# Designing a minibinder against elongation factor 1-beta

How can a small helical protein grip a surface that mixes greasy side chains, acidic groups and loop backbone? This site on elongation factor 1-beta from Nitrososphaerota posed that problem, since nonpolar groups favor burial while polar groups need partners to replace the water they lose. The structures and outcomes described here all came from computer prediction, and none was measured.

Target sequence: MARVVVVMEILPSDPSTNLNDLVERIRGKLPEGFELKGFETKPVAFGLSLVKAVFVIPEEEGAPQKLERIVNGFDEVEEVNVVAMTRL

Starting binder, 92 residues: SEEEDLRRKYELAKEIIEKPKIAVKNKDFDRFGALLEEMKENGLDELLKIMKKSKDPEVQKVFKKFYRLWIPWYKHQKRLEKIFGVGPKENQ

Structure prediction before any mutation:
Amino acid sequence: MARVVVVMEILPSDPSTNLNDLVERIRGKLPEGFELKGFETKPVAFGLSLVKAVFVIPEEEGAPQKLERIVNGFDEVEEVNVVAMTRL
Amino acid sequence: SEEEDLRRKYELAKEIIEKPKIAVKNKDFDRFGALLEEMKENGLDELLKIMKKSKDPEVQKVFKKFYRLWIPWYKHQKRLEKIFGVGPKENQ
């Protein structure tokens, strides 16, 4: 089954958000076939950080949109930006 | 003292934040960006890093206010990136 790598930048809604805990909660909401491969905290400016996360999902109609909806469904998420999407 | 110096810088940071508030209210993102560069040149970026780590609730309030002012500018920058980088550059 073909899969897609999605790289996503996730900005927290509050600067005190525990980014590791947020990522763990996101992983727990992923449906069958959606996988969080890894993440790092990325400094952006002025001591602020966001999450840069790498997901692998099925190459199916609507899968990237479903991933975005899952991540955007968290109150701790202010902004999601897909910065890369590549077929495996 | 080092403690008095930090408090003075904190009070100055509160005053400096007022100019960005006006820029955000007017959606003047170019002015907001210029104010950010001025702030960095005056060492405010290092002060903000210290404020982020502070356990003082009043310092955290100021840091959170800055974050809320910065978010619209960040979103605007991401929109500009999508406009100039949106679409397949590898396509014909």

The target's strands presented nonpolar L11, V44, L48 and L50 along with acidic E9, E78 and E79. One target loop ran through S13, D14 and P15, and another carried F46 and G47. Helix 4 of the binder lay across the site, while helices 2 and 3 met the F46 loop. Each variant was made from the best design so far and compared with it.

## Helix 4 and its neighboring helices

The first variant combined Y74→L and K82→Y. Binder Y74 had packed on target L11 and L50, whereas K82 had no lasting contact. Predicted affinity fell sharply, and the pair was dropped. The complex could not be modelled with confidence, so no new contacts could be read. Losing the aromatic ring at 74 may have mattered, but the effects of the two edits could not be separated.

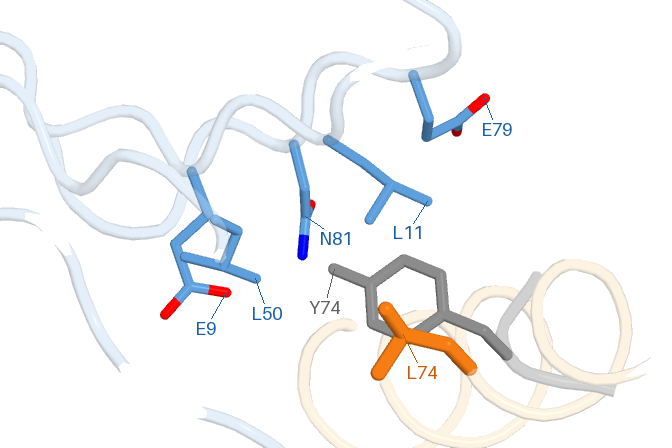
Y74→L near target E9, L11, L50, E79 and N81, with the old side chain in gray, the new one in orange and target residues in blue. Here and below, any dashes link polar atoms that lie close in one sampled model; some don't hold up in repeat predictions, and the text doesn't count them.

R68→K exchanged one positive side chain for another at a helix 4 position without steady target contact. Predicted affinity was essentially unchanged, and arginine stayed. The lysine only grazed target S13, and binder K64 lost its salt bridge to target D14, which suggested that this bridge contributed little.

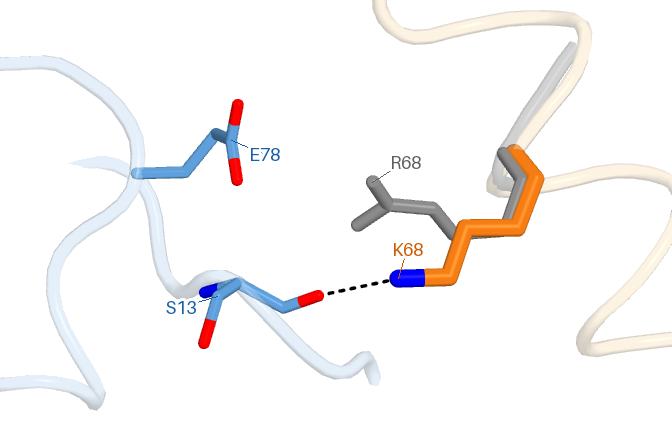
R68→K beside target S13 and E78.

In helix 2, L36→I altered a leucine that rested against target F46. Predicted affinity held level, so the edit was not kept. Isoleucine touched the same ring, and either nonpolar shape apparently served.

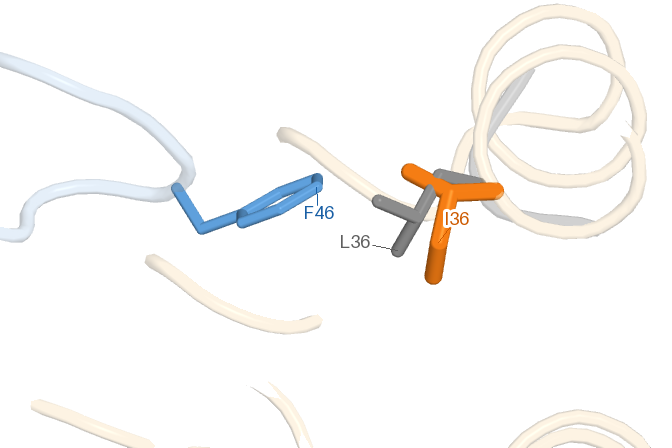
L36→I beside target F46.

L48→A shortened the binder's own L48, a helix 3 residue also in contact with target F46. There was little change in predicted affinity, and leucine was retained. Alanine still reached F46, although binder K49 lost touch with target G47. A large side chain seemed unnecessary here.

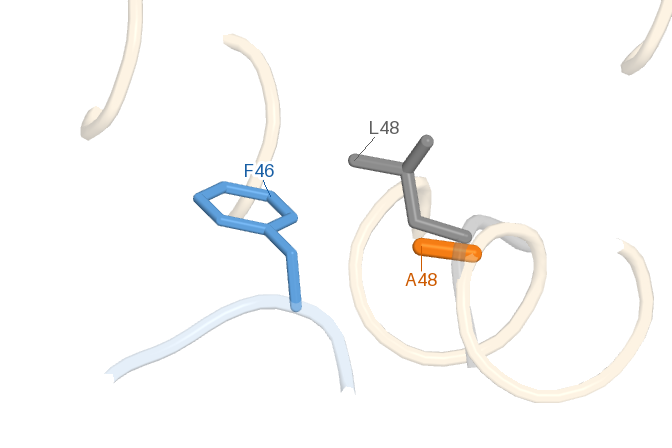
Binder L48→A beside target F46.

Y74→K put a flexible, charged chain in place of the ring covering target L11 and L50. Predicted affinity was lower, and tyrosine remained. The lysine found no stable partner, while binder K52 traded its hydrogen bond to the target G47 backbone for packing on target L48. The two leucines under position 74 probably needed a broad nonpolar cover.

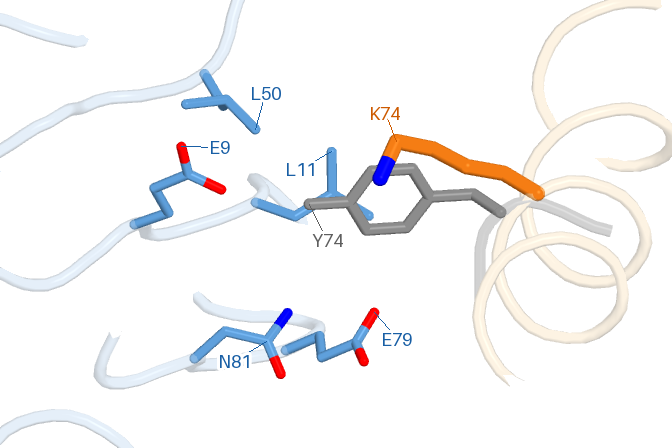
Y74→K with target E9, L11, L50, E79 and N81.

## Around the target's F46 loop

F63→Y added a hydroxyl to a helix 4 ring that lay on target P15 and L48. Predicted affinity rose, and this variant became the best design so far. Tyrosine preserved the packing and formed hydrogen bonds to the backbone of target F46, G47 and L48, while binder Y67 gained packing on target P12. The ring evidently held the added hydroxyl where the loop's polar backbone could use it.

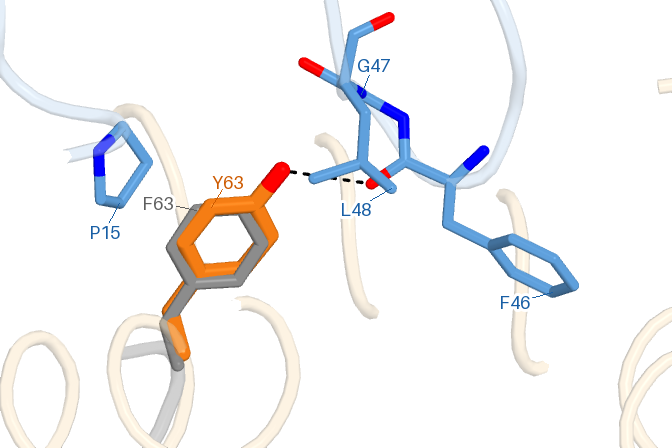
F63→Y with target P15, F46, G47 and L48.

G33→D introduced a charge at a helix 2 position that made no regular contact with the target. The result was lower predicted affinity, and glycine stayed. Aspartate made no steady contact either, and binder Y74 even gained a hydrogen bond to target E9. The contacts did not explain the decline.

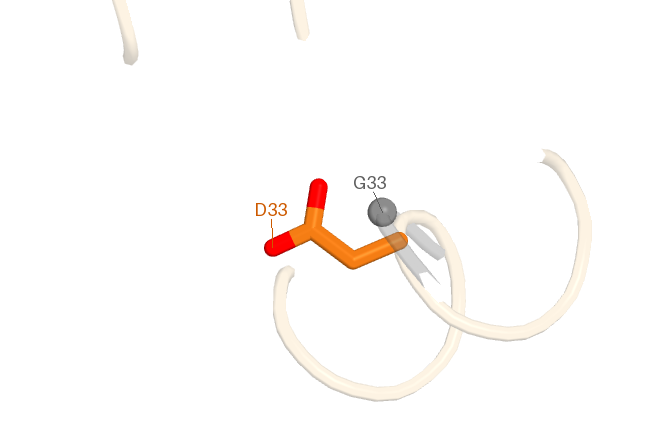
G33→D, with no target residue close enough to draw.

The next variant paired L48→I with Q92→Y. Binder L48 had packed on target F46, and Q92, at the binder's tail, had brushed target V44 and A45. Predicted affinity fell, and neither edit was kept. Isoleucine still met F46, which the new tyrosine only skimmed. Binder M39 and D45 left F46 and K52 stopped packing on G47, while binder L44, Y67 and K75 gained contacts with target F46, S13 and E79, respectively. The fit around the loop may have suffered, though neither edit could be singled out.

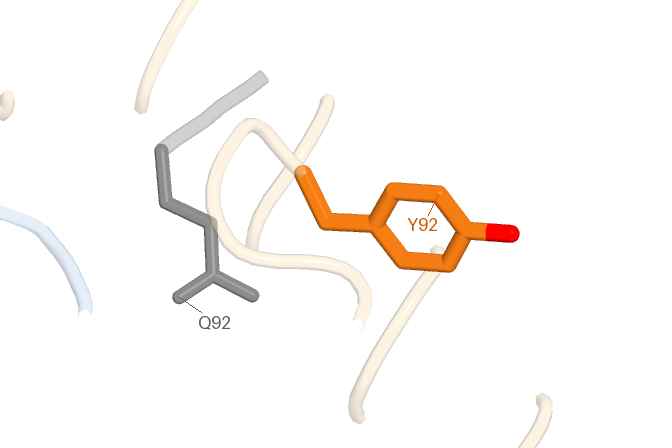
Q92→Y, with the old binder laid onto the new pose and no target residue close enough to draw.

D45→H and I71→M were made together. Binder D45, in helix 3, had leaned on target F46, and I71, in helix 4, on target E78. Predicted affinity was much lower, and both were discarded. Histidine kept the F46 contact, and methionine reached target L11 as well as E78. The contacts offered no clear cause, but showed that touching more of the target need not help.

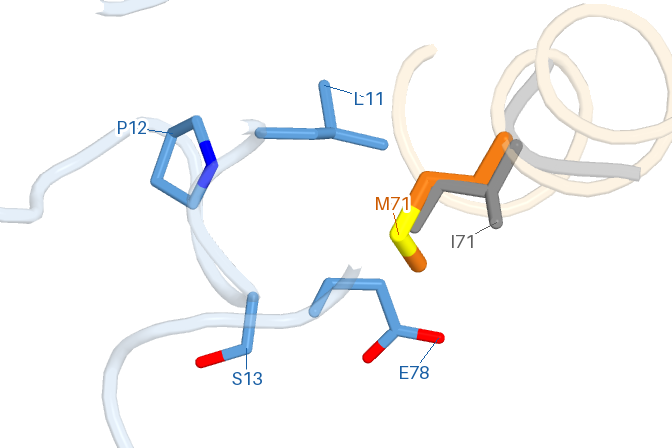
I71→M with target L11, P12, S13 and E78.

D45→K reversed the charge of that same binder aspartate beside target F46. Predicted affinity dropped, so aspartate remained. Lysine also packed on the ring, leaving the reason uncertain. Since both variants that replaced D45 fared worse, its short, acidic side chain may have supported the binder's local structure.

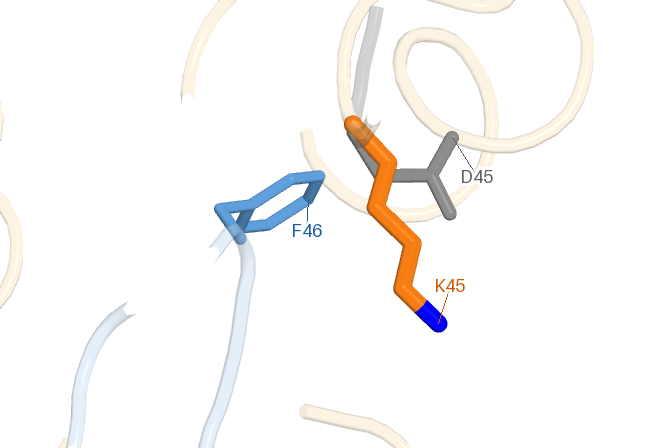
D45→K beside target F46.

## The middle of helix 4 and positions outside the interface

W70→Y was combined with G87→E. Binder W70 had covered target L11, V44 and L48, while G87 sat in a loop with no steady target contact. Predicted affinity was higher, and both edits were carried forward. Y70 packed on target F46 and L48, and E87 found no lasting partner. Binder Y67 gained packing on target S13, and Y63 lost its packing on target L48. The smaller ring may have fitted better beside the loop, but the glutamate could also have contributed indirectly.

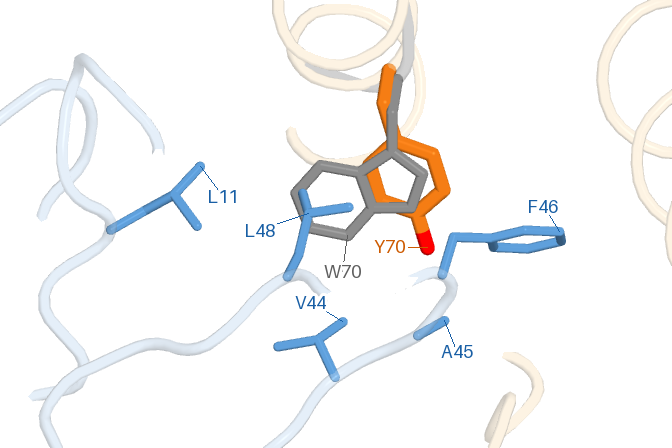
W70→Y with target L11, V44, A45, F46 and L48.

Y70→H then changed the ring lying on target F46 and L48 to a smaller, more polar one. Predicted affinity fell steeply, and tyrosine was kept. Histidine touched only L48. Binder K52 lost both its hydrogen bond and its packing with target G47, and Y63 lost its bond to the F46 backbone. A larger, less polar ring at 70 probably helped seat the loop against these other residues.

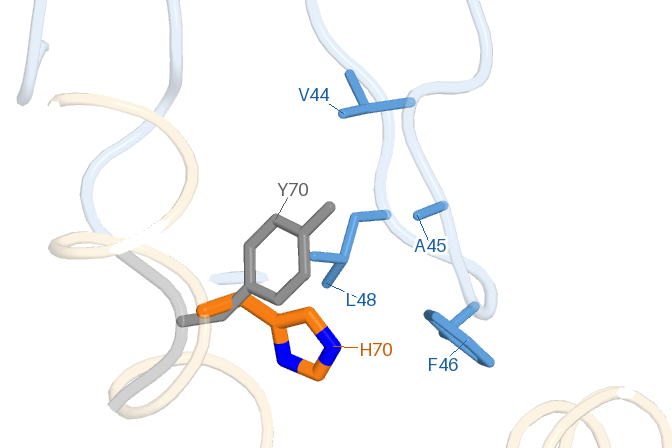
Y70→H with target V44, A45, F46 and L48.

P20→M replaced a helix 1 proline that had no steady contact with the target. Predicted affinity rose, making this the best design so far. Methionine made no such contact either, but binder F66 gained packing on target L48. Proline lacks the backbone NH that helices use for hydrogen bonding, so its removal may have steadied the fold or adjusted the helix packing.

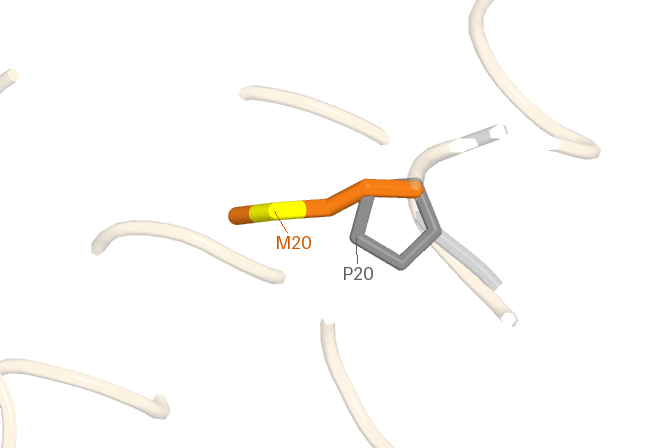
P20→M, with no target residue close enough to draw.

## Between the target's loops

Y63→V removed the ring that packed on target P15 and the hydroxyl bonded to the backbone of target F46, G47 and L48. A large fall in predicted affinity followed, and the edit was dropped. Valine retained only the P15 contact. Binder K49 gained packing on target G47, and Y70 packed on target A45 and bonded to the V44 backbone, but these additions apparently could not replace the lost hydrogen bonds.

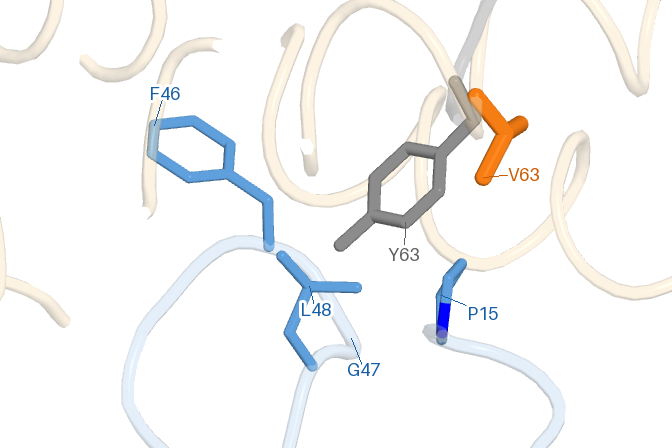
Y63→V with target P15, F46, G47 and L48.

Y63→M offered a longer, flexible substitute for the same tyrosine between target P15 and the F46 loop. Predicted affinity was far lower, so tyrosine stayed. Methionine packed on target L48 without the backbone bonds, and binder K49 took over from K52 in packing on target G47. Phenylalanine, valine and methionine had all fared worse than tyrosine, pointing to the value of a hydroxyl held on a rigid ring.

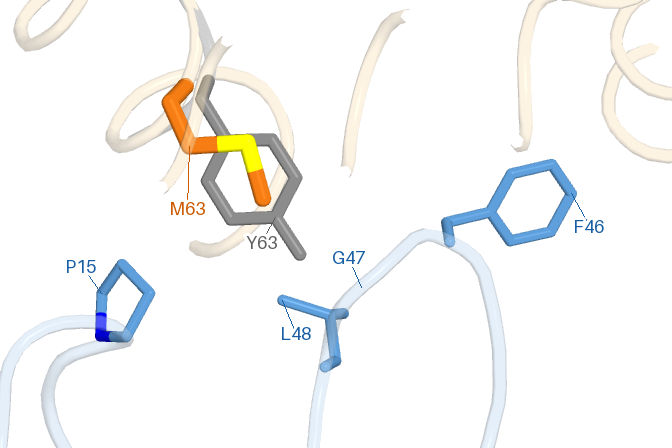
Y63→M with target P15, F46, G47 and L48.

Y67→V shortened a binder residue that hydrogen bonded to the target P12 backbone and packed on target S13, D14, P15 and L48. Predicted affinity fell a long way, and the edit was not kept. Valine reached only P15. Binder Y74 gained packing on target V44, but M39 left F46, and Y63 lost its bonds to target G47 and L48. Y67 probably both held one loop and helped position Y63 against the other.

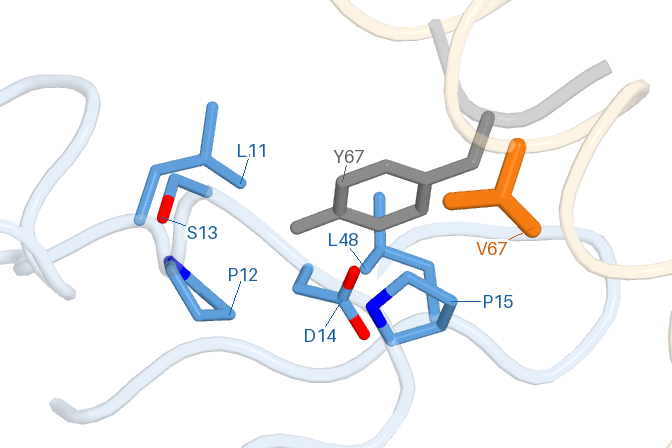
Y67→V with target L11, P12, S13, D14, P15 and L48.

## The whole interface

The best design overall carried P20→M, F63→Y, W70→Y and G87→E. Its predicted affinity was far higher than that of the starting binder, and its interface was modelled with confidence.

Final binder: SEEEDLRRKYELAKEIIEKMKIAVKNKDFDRFGALLEEMKENGLDELLKIMKKSKDPEVQKVYKKFYRLYIPWYKHQKRLEKIFGVEPKENQ

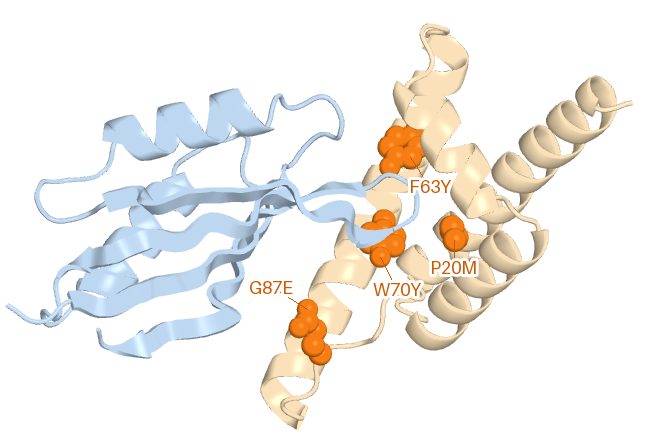
The final complex, with the target in pale blue, the binder in pale orange and side chains that differ from the start as orange spheres.

The predictions favored a row of aromatic residues along binder helix 4. Positions 63 and 67 were best served by tyrosines, which combined packing near target P15 with hydrogen bonds to target backbone. Position 70 favored tyrosine over histidine against target L48, and tyrosine at 74 covered target L11 and L50.

Binder L36, M39, K40, D45, L48 and F66 surrounded target F46, with K52 bonded to the neighboring G47 backbone. Isoleucine at 36 and alanine at 48 were tolerated, while aspartate remained the preferred choice at 45. Binder R68 and K75 formed salt bridges with target E78, and binder K78 with target E9, although the need for these bridges in the final design was not tested.

The predictions argued against shrinking the interface tyrosines, removing the hydroxyl at 63, or placing lysine at 45 or 74. Away from the interface, they favored methionine over proline at 20 and glycine over aspartate at 33. Above all, they favored side chains that covered the target's nonpolar surface while supplying hydrogen bonds to the backbone beside it.